Shaping an antibody Fv against a YchJ-like domain

The target is a YchJ-like middle NTF2-like domain-containing protein from Gammaproteobacteria: MLKEVYCPCTQERLYHNCCQPYHNYTKRPNSAEQLMRSRYSAYALNLIDYIIKTWDPSTCPHFSTNKTHNTQWVKLIINRSWENKATHEAFVDFDAFYEQEGQMHRMHEISRFTKKDGGWLYLDGKVS

The starting antibody Fv is: VH: EVQLVQSGAEVKKPGESLKISCKGSGYDFLNSRVGWVRQMPGKGLEWMGVILPGSDNTRYSPSFQGQVTISADKSISTAYLQWSSLKASDTAMYYCARLPLVPSFGFPYDEEEVWGKGTTVTVSS VL: QSVLTQPPSASGTPGQRVTISCSGSSSFDIFIDLYWYQQLPGTAPKLFIYRGDERPSGVPDRFSGSKSGTSASLAISGLRSEDEADYYCAARPFSSGPGVFGTGTKVTVL

Here is the predicted structure of the unmutated complex.
């Protein structure tokens, strides 16, 4: 295990001190923002098991193909996060940047998360 | 070509059971939602419920919760709408619709929403 | 669930612009998408507008959608006789849950 690799979600902290504990299941995210960062890093590292296990089963797609996992994610900016404690929902507004054909592209999403059995799960998102 | 083929018209008596079908082809059945919509004679459209066949997850509109059962058979790409005991007020046209998944990382929005031609259900004593 | 209210009817002559309103009981949640459907007599509904203002392939650009606050609208410019139909707005949540249809508007071409 290389301890010198930066975590995709920040590019400022080493992976082993950032998202790796979530990806190897030694820690659970305590907030939707932590979960969102760990899921972004999982997408960047193609960690499909983590993506599925952190997805609410009611909305989780069936992962029978690999055709959607080649995106080169290069940067994440979290704009805002908030929680509605009455509904056990939380939200993260972020921009994710990917490189394609030598050009930078931006994807914006407001993600929604639900808290079940003491853990956060990704429910859905509004992409723009 | 994406297609939804619904089962044929039904004439039933109150108290009888019924299961109508919606067979999909030409798309990834497991990664699309199937919605059921009622249209009573001369009335508007009502969402009844939605199923995601890949997970068998089903959600109902409040007025239909406990009134019908929505299910899917993944092996034949078919969704079902089922009543255990029909009422005269169940007389209606029933449509199924293929709804794309909500977009997220790696799962782009699919613009092809497709509707079946409908199944007429008549319940009369 | 909230009711989406539409006028029961709207009319125009060929070439005119017809606008159909769709009002919710409260402000539209940013986690809800708005849709418009055309239903020709005796046929299944057809999606004409999604995400408030986008058109699927094959829908003429004379159909346009907009939303503001607690309301949305569908505009039909250059009205044609084939546009005579019932039109429904719908609100569908982000999640896989079912949506809510509007009350419907019958458009008549005079």
């Amino acid at each position: 295990m290389l301890k010198e690799v930066y975590c995709p979600c920040t590019q400022e902290r080493l992976y082993h001190n950032c998202c790796q504990p979530y990806h190897n299941y030694t820690k659970r995210p305590n907030s939707a923002e932590q979960l969102m960062r760990s899921r972004y890093s999982a997408y960047a590292l193609n960690l499909i098991d983590y993506i599925i296990k952190t997805w609410d089963p009611s909305t989780c797609p069936h992962f029978s193909t690999n055709k959607t996992h080649n995106t080169q994610w290069v940067k994440l900016i979290i704009n805002r996060s908030w929680e509605n404690k009455a509904t056990h929902e939380a939200f993260v507004d972020f921009d994710a940047f990917y490189e394609q054909e030598g050009q930078m592209h931006r994807m914006h999403e407001i993600s929604r998360f639900t808290k079940k059995d003491g853990g956060w799960l990704y429910l859905d998102g509004k992409v723009s | 070509e994406v297609q939804l083929v619904q089962s044929g018209a039904e004439v039933k008596k109150p108290g009888e059971s019924l299961k109508i079908s919606c067979k999909g082809s030409g798309y990834d059945f497991l990664n699309s939602r199937v919605g059921w919509v009622r249209q009573m004679p001369g009335k508007g459209l009502e969402w009844m419920g939605v199923i995601l066949p890949g997970s068998d997850n089903t959600r109902y509109s409040p007025s239909f919760q406990g009134q019908v059962t929505i299910s899917a058979d993944k092996s034949i790409s078919t969704a079902y709408l089922q009543w255990s005991s029909l009422k005269a007020s169940d007389t209606a046209m029933y449509y199924c619709a293929r709804l794309p998944l909500v977009p997220s990382f790696g799962f782009p929005y699919d613009e092809e929403e497709v509707w079946g031609k409908g199944t007429t259900v008549t319940v009369s004593s | 669930q909230s009711v989406l209210t539409q006028p029961p009817s709207a009319s125009g002559t060929p070439g005119q612009r017809v606008t159909i309103s769709c009002s919710g009981s409260s402000s539209f949640d940013i986690f809800i998408d708005l849709y418009w459907y055309q239903q020709l007599p005796g046929t299944a509904p057809k999606l004409f507008i999604y995400r408030g203002d986008e058109r699927p392939s094959g829908v003429p650009d004379r159909f346009s959608g907009s939303k503001s606050g607690t309301s949305a609208s569908l505009a039909i410019s250059g009205l044609r006789s084939e546009d005579e139909a019932d039109y429904y707005c719908a609100a569908r949540p982000f999640s896989s849950g079912p949506g809510v249809f509007g009350t419907g508007t019958k458009v008549t071409v005079l």

The site spans the target's helical residues M36, Y40 and Y43, strand residues including F91, F94, M107, E109, I110, R112 and Y122 to V127, and loop residues W55, P57 to H62 and W73. Numbering is sequential along each chain, and antibody residues are marked VH or VL. All structures and binding effects here are predictions, not measurements. Each mutant is compared with the parent, the best design so far.

What does VH L52F+L101M do? It is predicted to stabilize the complex. In CDR-H2, the leucine rests on target T59, whereas the broader phenylalanine covers S58 to C60. In CDR-H3, the methionine gives up the leucine's packing on target P61 and only grazes T59. VL D33 also gains a salt bridge to target K126. Wider coverage of the loop may help, though neither mutation is tested alone. This mutant becomes the parent.

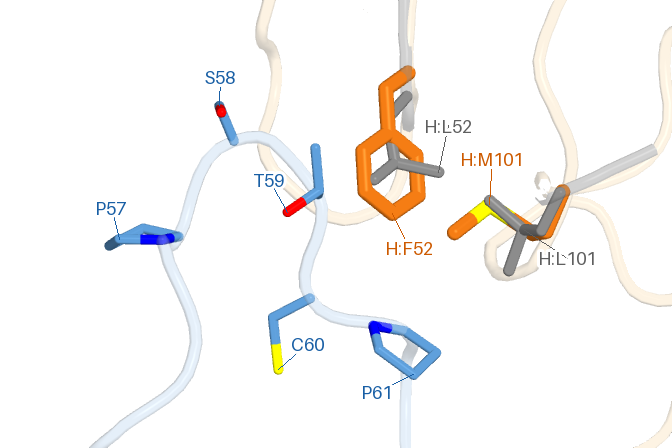
VH L52F+L101M beside target P57 to P61, with old side chains gray, new ones orange and target residues blue. Here and below, any dashes link polar atoms that lie close in one sampled model; the text counts only contacts that most of the models share.

How does VH S55G+F105I with VL F31Y fare? It ranks far lower, and no reliable complex is modelled. In the parent, VH F105 of CDR-H3 nestles among target Y40, Y43, W73, F94 and M107, VL F31 of CDR-L1 lies against target F91, I110, R112 and G125, and VH S55 makes little contact. Isoleucine may fill the aromatic pocket poorly, but the added hydroxyl or the flexible glycine could also be responsible.

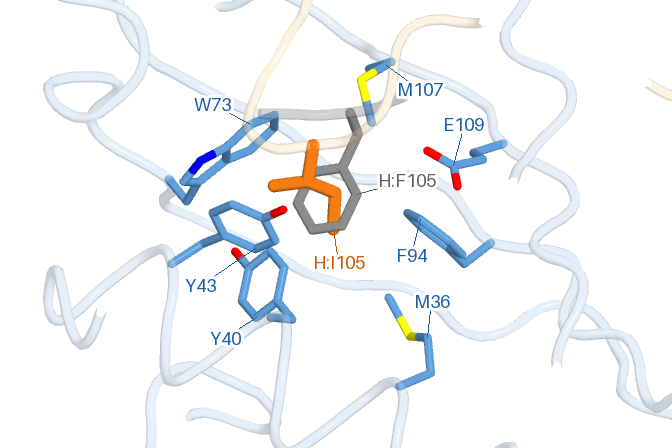
VH F105I with target M36, Y40, Y43, W73, F94, M107 and E109.

What about VH L30N+N31I+S55N? Computed binding goes down sharply, with no dependable pose. In the parent, VH L30 and N31 of CDR-H1 both lean on target H62, and N31 hydrogen-bonds to its backbone. Isoleucine has no side-chain group for that bond, and asparagine at VH 30 offers less nonpolar surface, so either could plausibly loosen this edge.

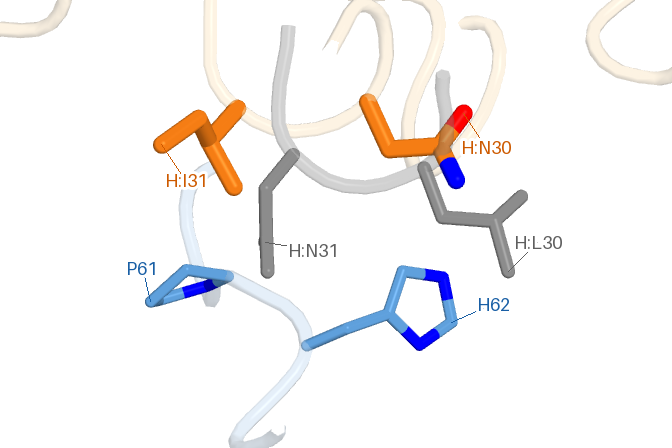
VH N31I+L30N next to target P61 and H62.

What happens with VH F52Y+S104F and VL F31V? This mutant underperforms badly in silico and cannot be placed with confidence. The parent's small VH S104 sits against target Y122, where a phenyl ring may not fit. Valine also shortens the reach of VL 31 across the target's strands, and tyrosine adds a polar tip beside target S58 to C60. These effects cannot be separated.

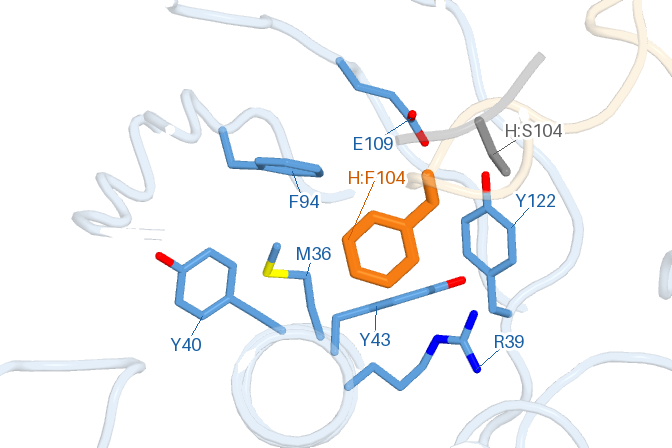
VH S104F amid target M36, R39, Y40, Y43, F94, E109 and Y122.

How does VH F52L+S55T compare? It is predicted to improve binding. The restored leucine only brushes target C60 and P61, but the threonine packs against target H62, where the serine merely skimmed P57 and S58. Its extra methyl group may make it a better partner for this loop, and a ring at VH 52 appears dispensable. This is the new parent, with VH M101 retained.

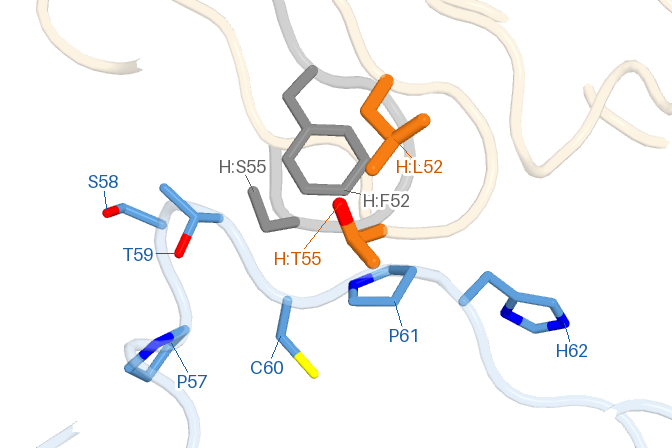
VH F52L+S55T along target P57 to H62.

What follows from VH V102T with VL F94S? Computed binding goes down. VL F94 in CDR-L3 lies across target D124, G125 and K126, while serine scarcely reaches the first two. VH 102 loses only a faint touch on target G125. The missing ring seems the likelier cause, and a new salt bridge from VL D29 to target R112 does not rescue the mutant.

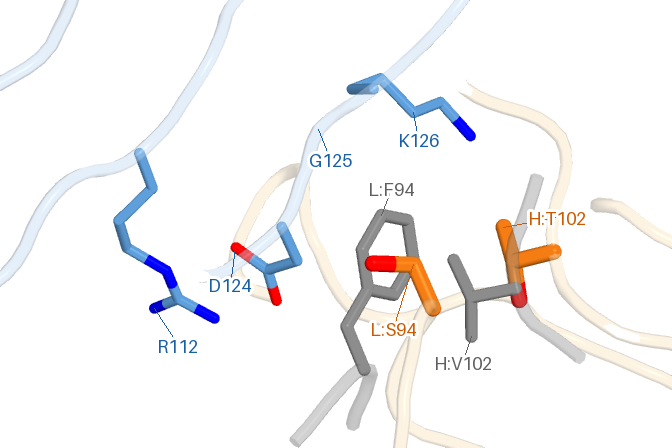
VL F94S and VH V102T near target R112, D124, G125 and K126.

And VL F94S+S96D? The pair is predicted to destabilize the complex greatly. The serine hydrogen-bonds to target D124 but gives up the ring's packing. The aspartate, replacing a serine with no lasting contact, brings a charge to the edge of target S58 and T59 without a countercharge there. VH F105 and F107 also lose contacts with target Y43. A hydrogen bond seems a poor trade for the aromatic surface.

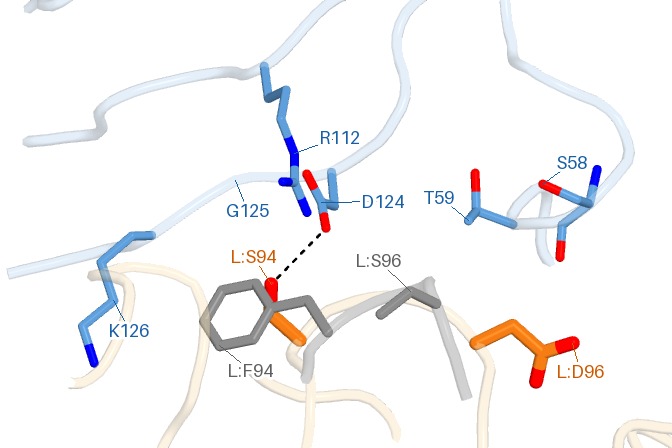
VL F94S+S96D with target S58, T59, R112 and D124 to K126.

Where does VH L52I+P103T land? It ranks much lower. Isoleucine, like the leucine, makes only glancing contact with the target loop. Threonine packs on target W55, whereas the proline skirts G125 and V127. However, VH F105 loses its backbone hydrogen bonds to target Y43 and E109, which suggests that the rigid proline helps hold CDR-H3 in shape.

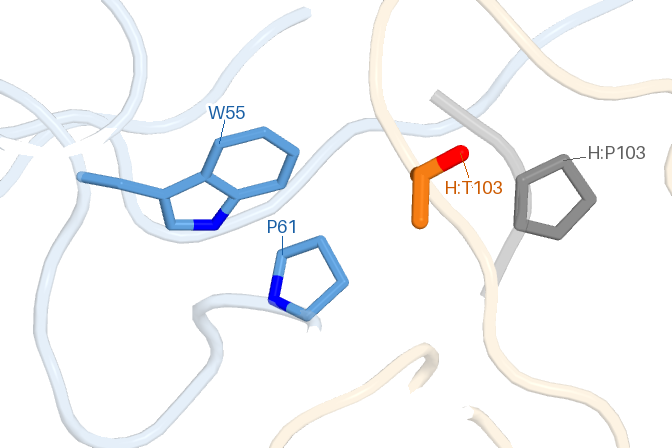
VH P103T near target W55 and P61, with the old binder laid onto the new pose.

What is the effect of VH F107I with VL F94S+S96D? It is predicted to impair binding. In CDR-H3, isoleucine keeps the phenylalanine's contacts with target W55 and P61 but not Y43 and F63. VL S94 again engages only target D124, and VL D96 hardly meets T59. The drop is smaller than for the VL pair alone, so F107I seems helpful in this background, although its own lost contacts do not explain why.

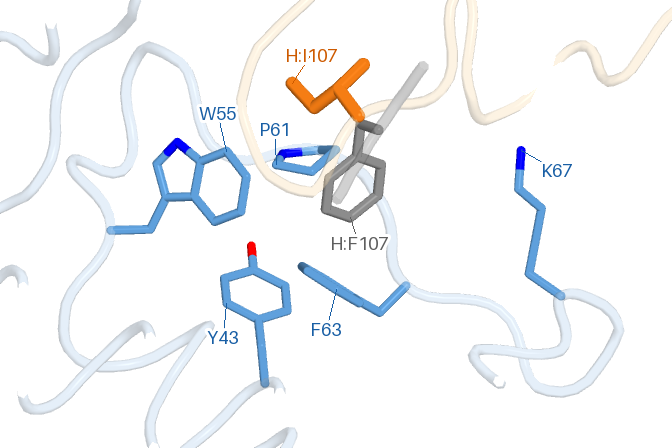
VH F107I among target Y43, W55, P61, F63 and K67.

How does VH L52H with VL F94H perform? Computed binding falls steeply. VL H94 hydrogen-bonds to the backbone of target G125 and still packs on K126, but no longer on D124 or G125. VH H52 only grazes target S58 and C60. Both mutations put a polar ring in place of a hydrophobic side chain, perhaps shedding water at a cost the new bond cannot repay.

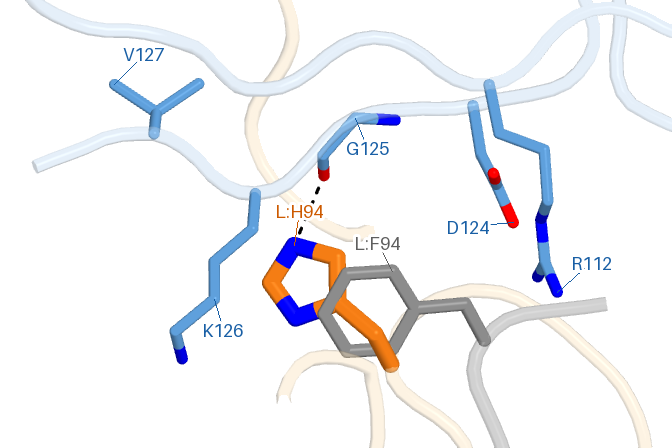
VL F94H against target R112 and D124 to V127.

What comes of VH F105L with VL S95H? It is predicted to destabilize the complex severely. Leucine still meets target Y43, W73, F94 and M107, but loses Y40, A96 and the backbone bonds to Y43 and E109. Histidine rests on target D124 without the serine's hydrogen bonds to R112 and D124. Probably the pocket is underfilled, the polar contacts are missed, or both.

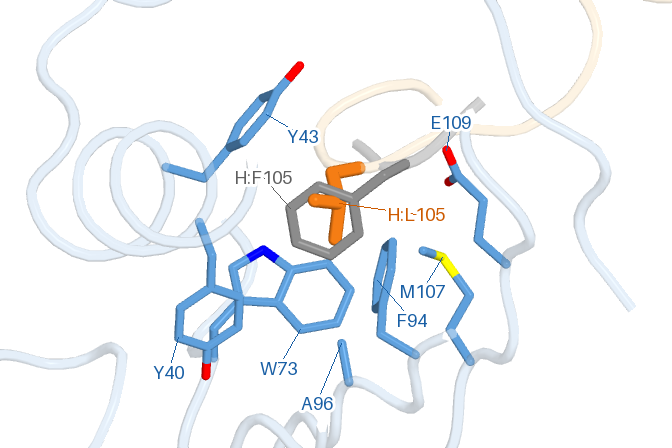
VH F105L with target Y40, Y43, W73, F94, A96, M107 and E109.

What does VH N57V+V102T+F107I bring? It outperforms the parent in silico. In CDR-H2, valine packs on target P57 as well as the S58 that asparagine reached, a natural match of nonpolar surfaces. Nearby, VH T55 gains packing and a backbone hydrogen bond at target P57, and VH L52 settles on T59. VH I107 keeps target W55 and P61, while VH T102 has no stable contact. Closer fit along the loop may explain the gain, and all three mutations pass into the new parent.

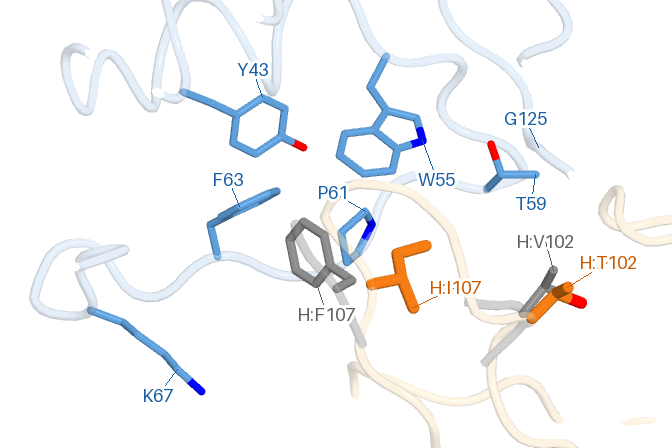
VH F107I+V102T with target Y43, W55, T59, P61, F63, K67 and G125.

How about VH T55S with VL F31L+S96M? It ranks far lower and yields no trustworthy pose. The parent has VH T55 on target P57, VL F31 on target F91, R112 and G125, and VL S96 on target S58. The mutations remove a methyl group, take away a flat ring and add bulk, respectively. Every replacement of VL F31 so far accompanies a lost pose, which hints at its importance, though none is isolated.

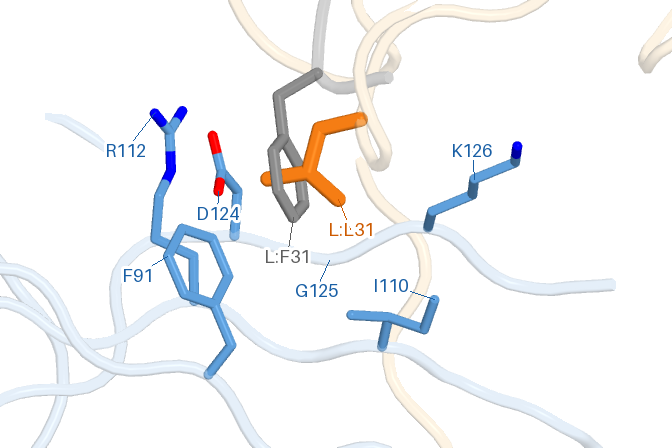
VL F31L facing target F91, I110, R112 and D124 to K126.

What does VH L52Y with VL R92L change? It is predicted to impair binding heavily. Tyrosine packs on target S58 instead of the leucine's T59, and VH S104 trades its hydrogen bond to target Y122 for packing. VL 92 in CDR-L3 has no persistent target contact as either residue. The contacts do not account for so large a drop.

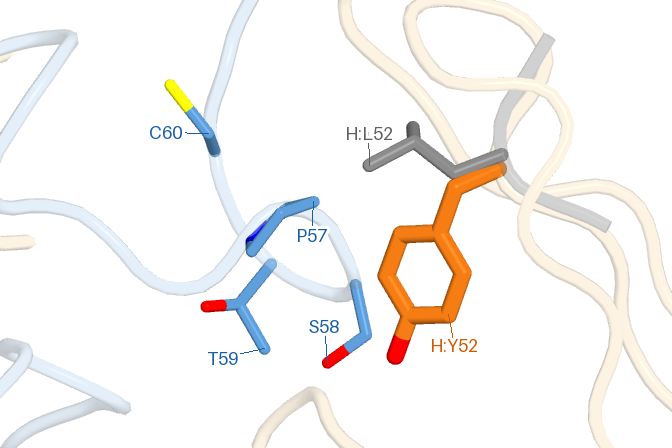
VH L52Y beside target P57 to C60.

The best design overall ranks far higher than the start and has a confidently modelled interface. It carries VH S55T+N57V+L101M+V102T+F107I with VL unchanged: VH: EVQLVQSGAEVKKPGESLKISCKGSGYDFLNSRVGWVRQMPGKGLEWMGVILPGTDVTRYSPSFQGQVTISADKSISTAYLQWSSLKASDTAMYYCARLPMTPSFGIPYDEEEVWGKGTTVTVSS VL: QSVLTQPPSASGTPGQRVTISCSGSSSFDIFIDLYWYQQLPGTAPKLFIYRGDERPSGVPDRFSGSKSGTSASLAISGLRSEDEADYYCAARPFSSGPGVFGTGTKVTVL

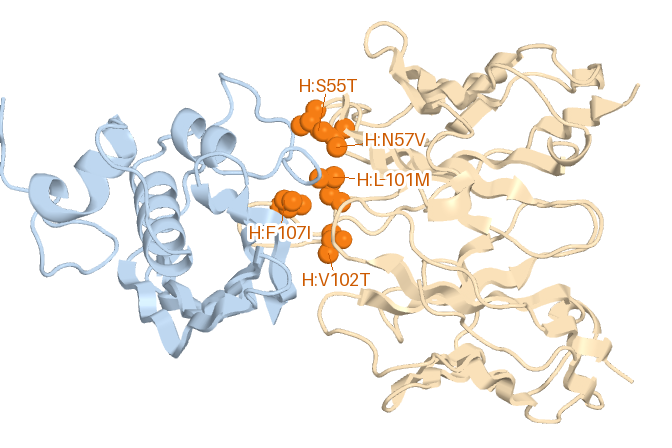
The whole final complex, target pale blue and binder pale orange, with side chains that differ from the start as orange spheres.

What, then, does this target want? The predictions favor phenylalanine at VH 105 for the pocket around target Y40, Y43, W73 and F94, and at VL 31 and VL 94 for the strands around target F91, R112 and D124 to K126. Along the target's W55 to H62 stretch they favor hydrophobic side chains at VH 52, 57, 101 and 107, threonine at VH 55, and retention of VH L30 and N31. They also favor keeping VH P103 and the small serines at VH 104, VL 95 and VL 96. They disfavor shrinking those phenylalanines or making them polar, enlarging those serines, and putting tyrosine, histidine or isoleucine at VH 52. Because the mutations come in groups, each single-position preference remains an inference.